Designing a minibinder against the thioesterase YigI

The target is the medium/long-chain acyl-CoA thioesterase YigI from Actinomycetota.

Target sequence: MGAEDRPRRRAQEGSGVVPGKPGIDGGNAAGEREARYREIRRSRSDPSTFYGFLGMRLEELGEGTSRFVMPVTPGFFNAGGVVHGGVMASIADASIAAALATLVDHAREIMATVEMKINYIAPVRGGDIVCEAVIIQKGRSVAVGEAIVRDGNGKLLAKAMATFMVREKAGGEDR

Starting minibinder sequence: SNNGAILQEMIPEMTFEDAEELVEVADKYPQLAPGLFAVIYKAFKENPGLTEEEIEEIKGMIEEVKAQ

All structures and changes in binding described here are computational predictions, not measurements.

The first variant carries D18N, in the binder's second helix, and scores below the starting design. D18 hydrogen bonds to the target's S141, lies against M165 and forms a salt bridge with R167. Asparagine keeps the S141 and M165 contacts but has no charge to offer the arginine, and the pose shifts. The lost salt bridge is a plausible cause, though the shift complicates that reading. The starting design remains the running best.

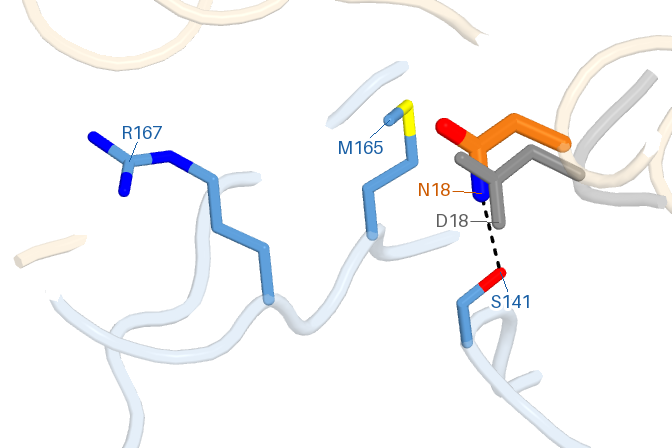
D18N beside target residues S141, M165 and R167, with the old side chain gray, the new one orange and the target's residues blue. These views use one predicted model apiece and draw its polar contacts as dashes; the discussion ignores those that don't recur across predictions.

M10F, in the first helix, scores level with the running best. The methionine rests on the target's I110, M111, A112 and M165, a largely hydrophobic patch of strand. Phenylalanine covers the same residues and also reaches V166 and R167. The patch evidently has room for a ring, but the wider coverage brings no predicted gain, and the swap is set aside.

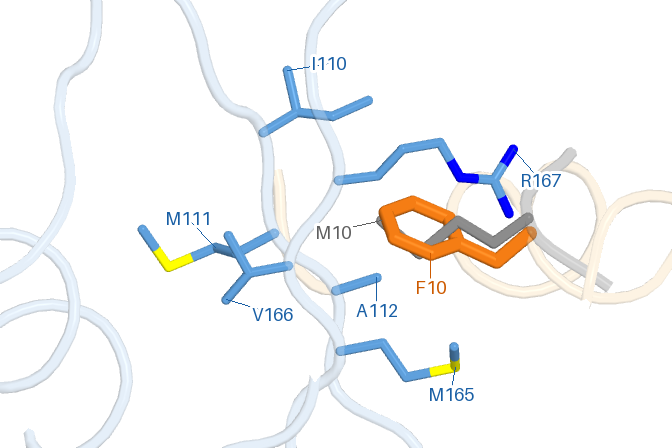
M10F with target residues I110, M111, A112, M165, V166 and R167.

Combining Y29A with L32N gives a variant that scores far below the running best. Y29, in the loop after the second helix, lies across the target's I136, V144 and M161, and L32, in the third helix, joins it on M161. The variant cannot be placed reliably on the target. Trimming the ring and making the leucine polar probably strips this greasy surface of its cover, though the two effects cannot be separated.

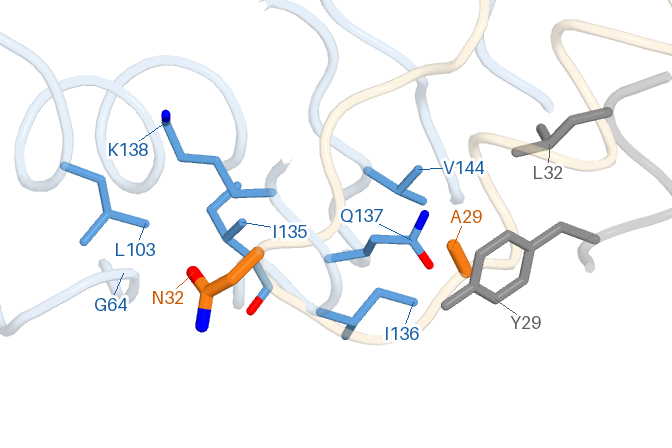
The Y29A and L32N variant laid onto the earlier pose, near target residues including I136, Q137 and V144.

With S1I, at the binder's N-terminus, the score is essentially unchanged. The serine only grazes the target's Y51, D93, A97, T113 and F164, and isoleucine brushes Y51, D93 and A97 just as lightly. A hydrophobic side chain presumably gains little on so loosely held a tail, and S1 stays.

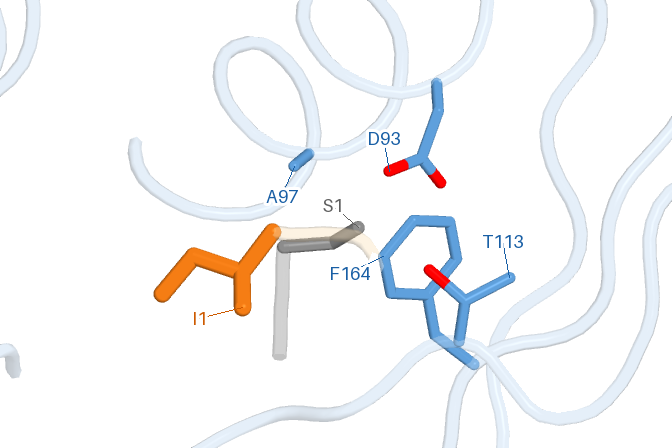
S1I with target residues D93, A97, T113 and F164.

The pair M10E and E21V scores far below the running best. Binder M10 had covered the hydrophobic patch around I110 and M165, while E21, in the second helix, had hydrogen bonded to the target's backbone at G139 and R140 and leaned on G139 and V142. No dependable pose emerges for the variant. Either swap could be responsible, since one puts a charge on a nonpolar surface and the other removes a hydrogen-bonding side chain.

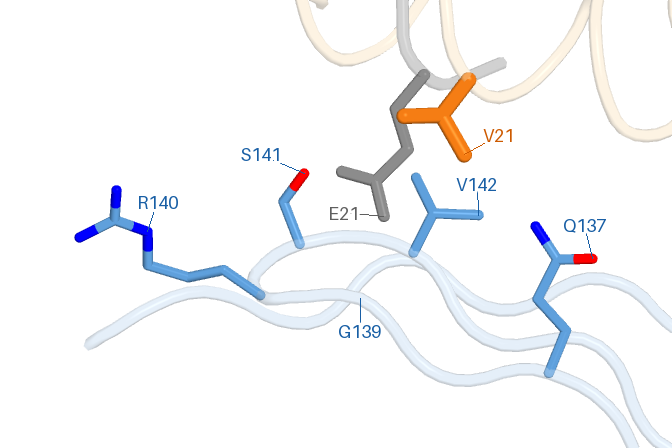
E21V with target residues Q137, G139, R140, S141 and V142.

L36I, in the third helix, scores above the running best. Leucine touches the target's V114 and T163 and makes a backbone hydrogen bond to E115, whereas isoleucine keeps only T163. These contacts do not explain the improvement. Branching closer to the backbone may seat the helix a little differently, but that is conjecture. L36I is carried forward, and this variant becomes the running best.

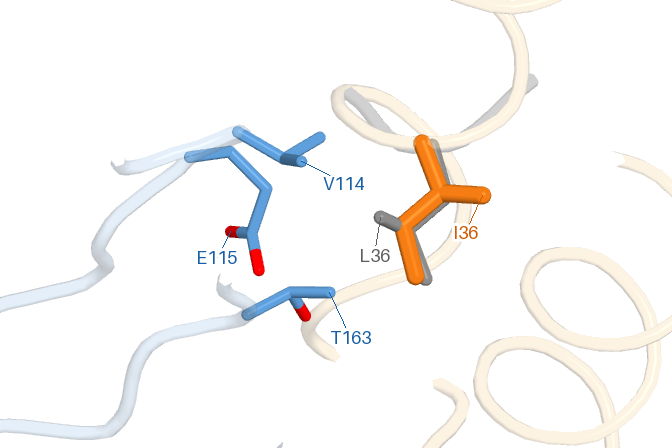
L36I with target residues V114, E115 and T163.

E17Q, in the second helix, scores neither above nor below the running best. The glutamate makes only glancing contact with the target's R140, while glutamine hydrogen bonds to it. An exposed bond like this competes with water, which may be why it adds nothing noticeable. The swap is not kept.

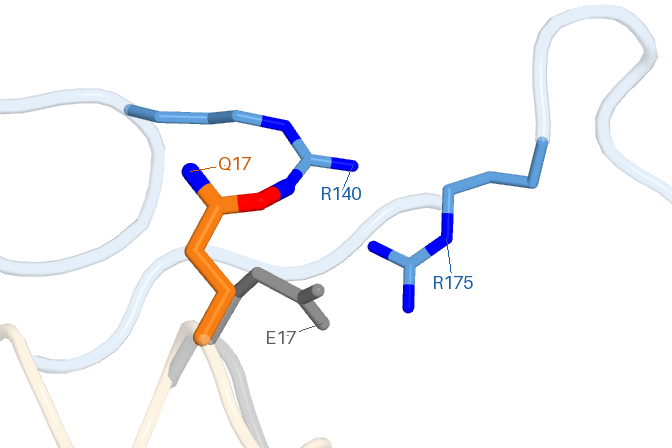
E17Q with target residues R140 and R175.

Back on the N-terminal tail, N2E also leaves the score about where it was. Neither asparagine nor glutamate holds a lasting contact with the target. Elsewhere, binder L22 picks up the target's M165, without any evident benefit, and the running best stands.

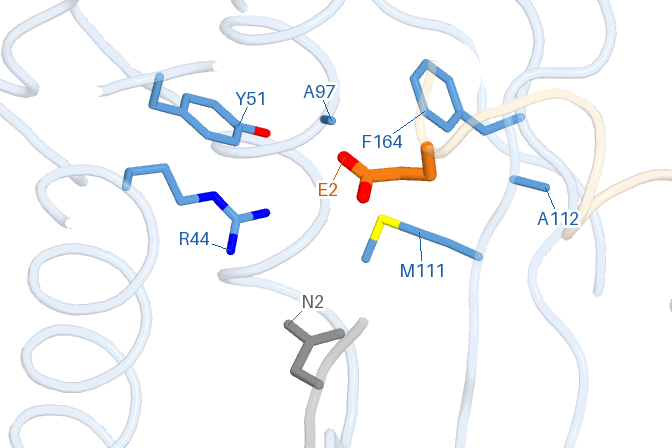
N2E, with the old binder laid onto the new pose, near target residues including R44, Y51, M111 and A112.

T15A together with E21K scores far below the running best. Binder position 15, in the loop before the second helix, stays clear of the target as either residue. E21, however, hydrogen bonds in the running best to the backbone of G139, R140, S141 and V142, with a further bond to S141. Lysine loses all of these and merely rests on V142. A carboxylate can accept hydrogen bonds from backbone amides and a lysine amine cannot, so E21K is the likelier cause, although T15A could affect the binder's own fold.

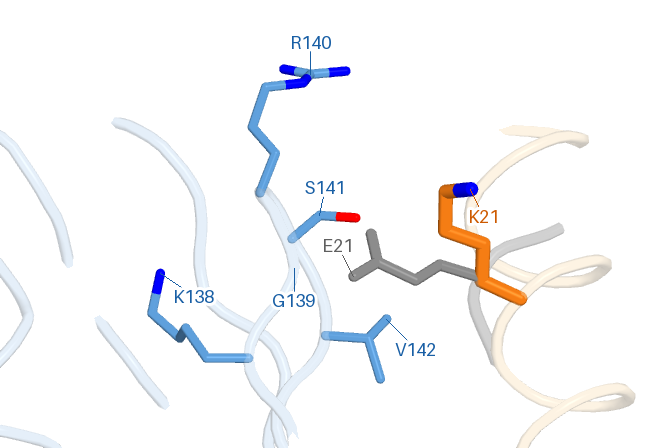
E21K with target residues K138, G139, R140, S141 and V142.

Swapping in I36F and V39F, both on the third helix, drops the score far below the running best. I36 had sat on the target's T163 and V39 on V114, and with the rings in place the predicted pose becomes uncertain. Probably the helix lies too close to the target's strand surface to take this much bulk, though either ring might be tolerated alone.

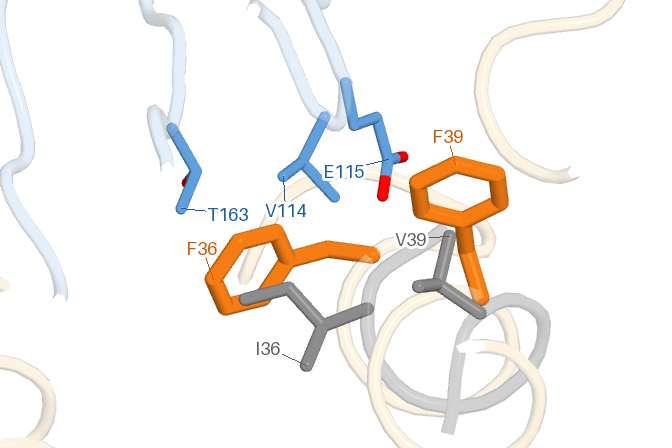
I36F and V39F with target residues V114, E115 and T163.

A variant with A5I and D18T likewise scores far below the running best. Binder position 5, on the tail, has no stable contact before or after. In the running best, D18 bonds to the target's S141 and lies against M165, with no R167 salt bridge. Threonine keeps the S141 bond but loses M165, and it is also uncharged and a poor helix former. Taken with D18N, this suggests that an S141 bond alone is not enough, though A5I may share the blame.

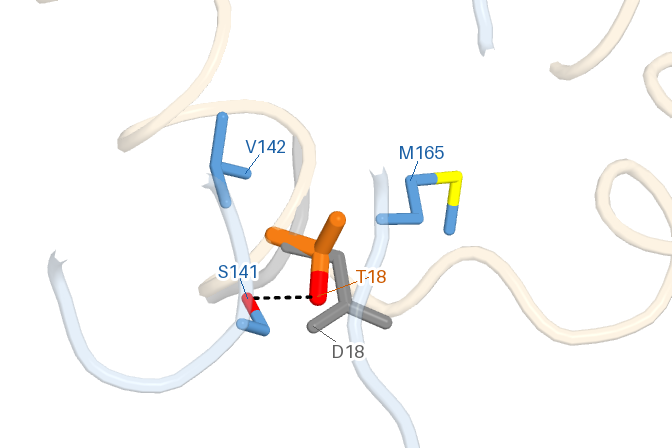
D18T with target residues S141, V142 and M165.

Y29L with L32I keeps both positions hydrophobic and scores far below the running best. There, Y29 covers the target's I136, V144 and M161 and hydrogen bonds to Q137, while L32 touches E115 and M161. The variant finds no convincing pose. Leucine lacks tyrosine's flat ring and hydroxyl, and isoleucine branches differently from leucine, so this site appears to need more than greasiness. Again, which swap matters more is unresolved.

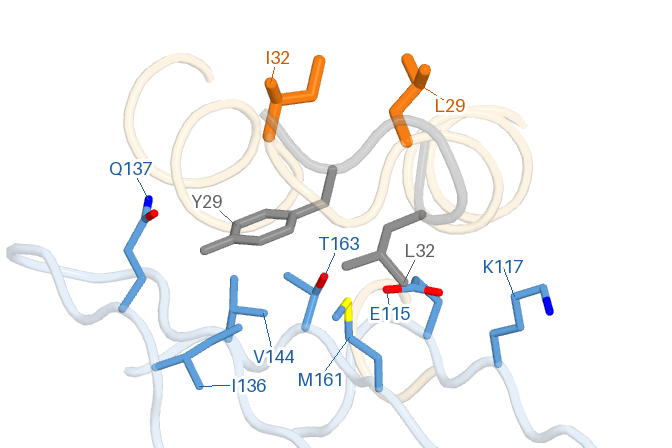
The Y29L and L32I variant laid onto the earlier pose, near target residues including E115, I136, Q137, V144 and M161.

E21M, made on its own, scores far below the running best. Methionine has the reach of glutamate but cannot reproduce its hydrogen bonds to the target's backbone from G139 to V142, and the binder no longer docks in a trustworthy way. This isolates position 21 and fits the valine and lysine variants: the loop seems to need the carboxylate, for which nonpolar contact is no substitute.

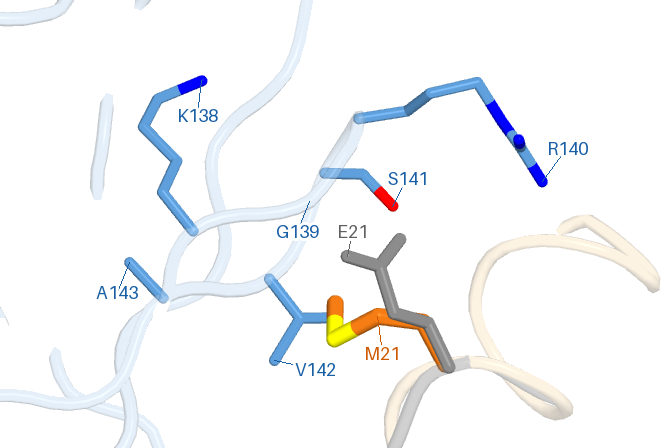
The E21M variant laid onto the earlier pose, near target residues K138 through A143.

M10F returns alongside A19L, and the variant scores above the running best. Binder M10 already touches the target's I110, M111, A112, M165 and R167, and phenylalanine adds V166. Position 19, in the second helix, makes no sustained target contact as alanine or leucine. Meanwhile, binder N3 gains hydrogen bonds to the target's R44 and H106 and nestles against H106. Leucine might firm up the binder's core while the ring fills the patch, but neither can take the credit: M10F alone was neutral before L36I was present, and A19L is untested alone. Both swaps go into the new running best.

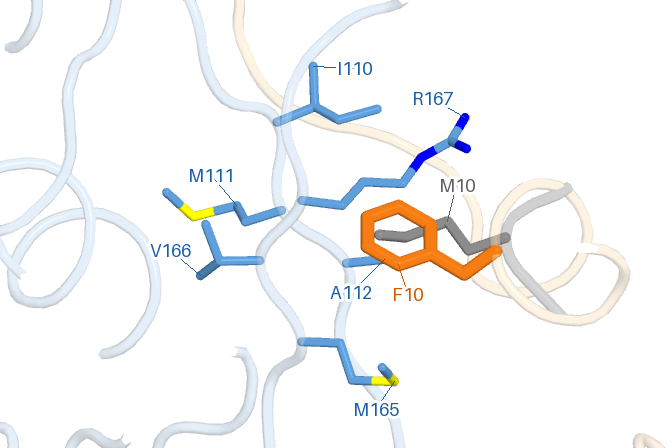
M10F with target residues I110, M111, A112, M165, V166 and R167.

K45E reverses a charge on the third helix and scores on a par with the running best. Neither side chain engages the target, which probably explains the indifference. Binder E21 gains some packing against the target's S141, to no clear effect, and the swap is dropped.

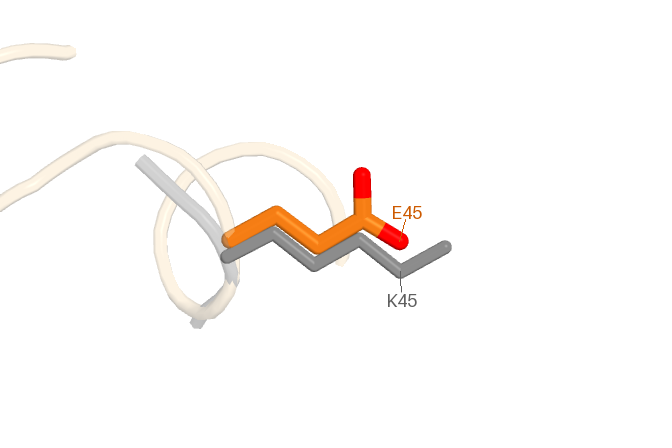
K45E, with no target residue close enough to be drawn.

K42A, on the same helix, makes no appreciable difference to the score. Lysine and alanine both stay out of steady contact with the target. Binder N3 loses its hydrogen bond to the target's H106, which suggests that this bond matters little by itself. The running best is unchanged.

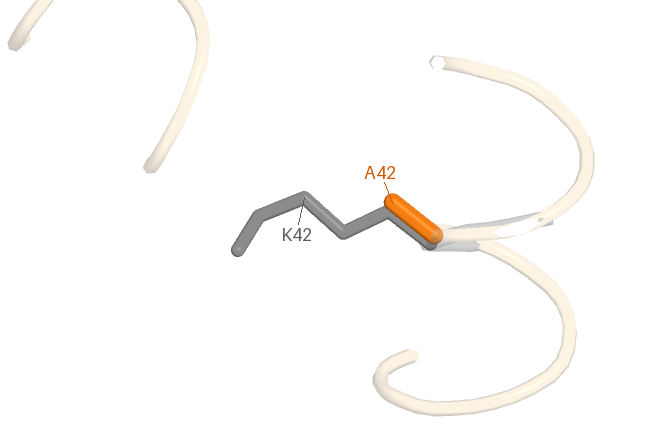
K42A, with no target residue near enough to appear.

The best design overall carries M10F, A19L and L36I. It scores far above the starting design, and its interface is predicted with confidence.

Final sequence: SNNGAILQEFIPEMTFEDLEELVEVADKYPQLAPGIFAVIYKAFKENPGLTEEEIEEIKGMIEEVKAQ

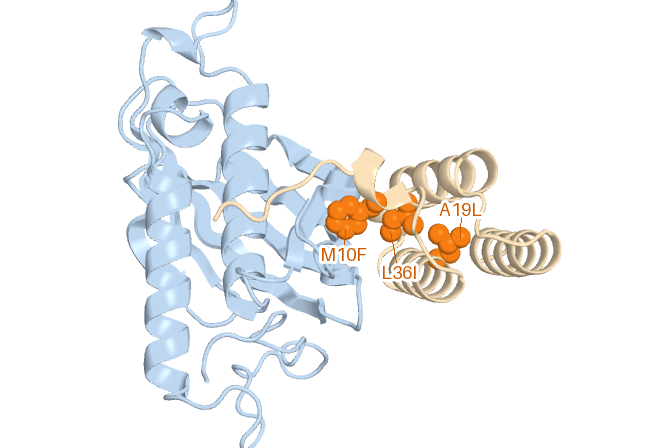
The final complex, with the target pale blue, the binder pale orange and the side chains changed by M10F, A19L and L36I as orange spheres.

The predictions favor a binder that covers YigI's hydrophobic strand surface and anchors to the adjoining loop. The clearest requirement is glutamate at binder position 21, bonding to the target's backbone around R140 to V142, with aspartate preferred at 18 beside S141 and M165. Binder position 10 suits a large hydrophobic side chain over the target's I110, M111, A112 and M165, with phenylalanine in the best design, accompanied by leucine at 19. Binder Y29 and L32 are best kept together over I136, V144 and M161, while compact I36 and V39 suit T163 and V114.

The predictions argue against nonpolar or positive residues at binder position 21, removing the charge at 18, replacing the Y29 and L32 pair, and placing rings at both 36 and 39. The swaps tried at binder positions 1, 2, 17, 42 and 45 make little difference, and an extra contact does not by itself mean stronger predicted binding.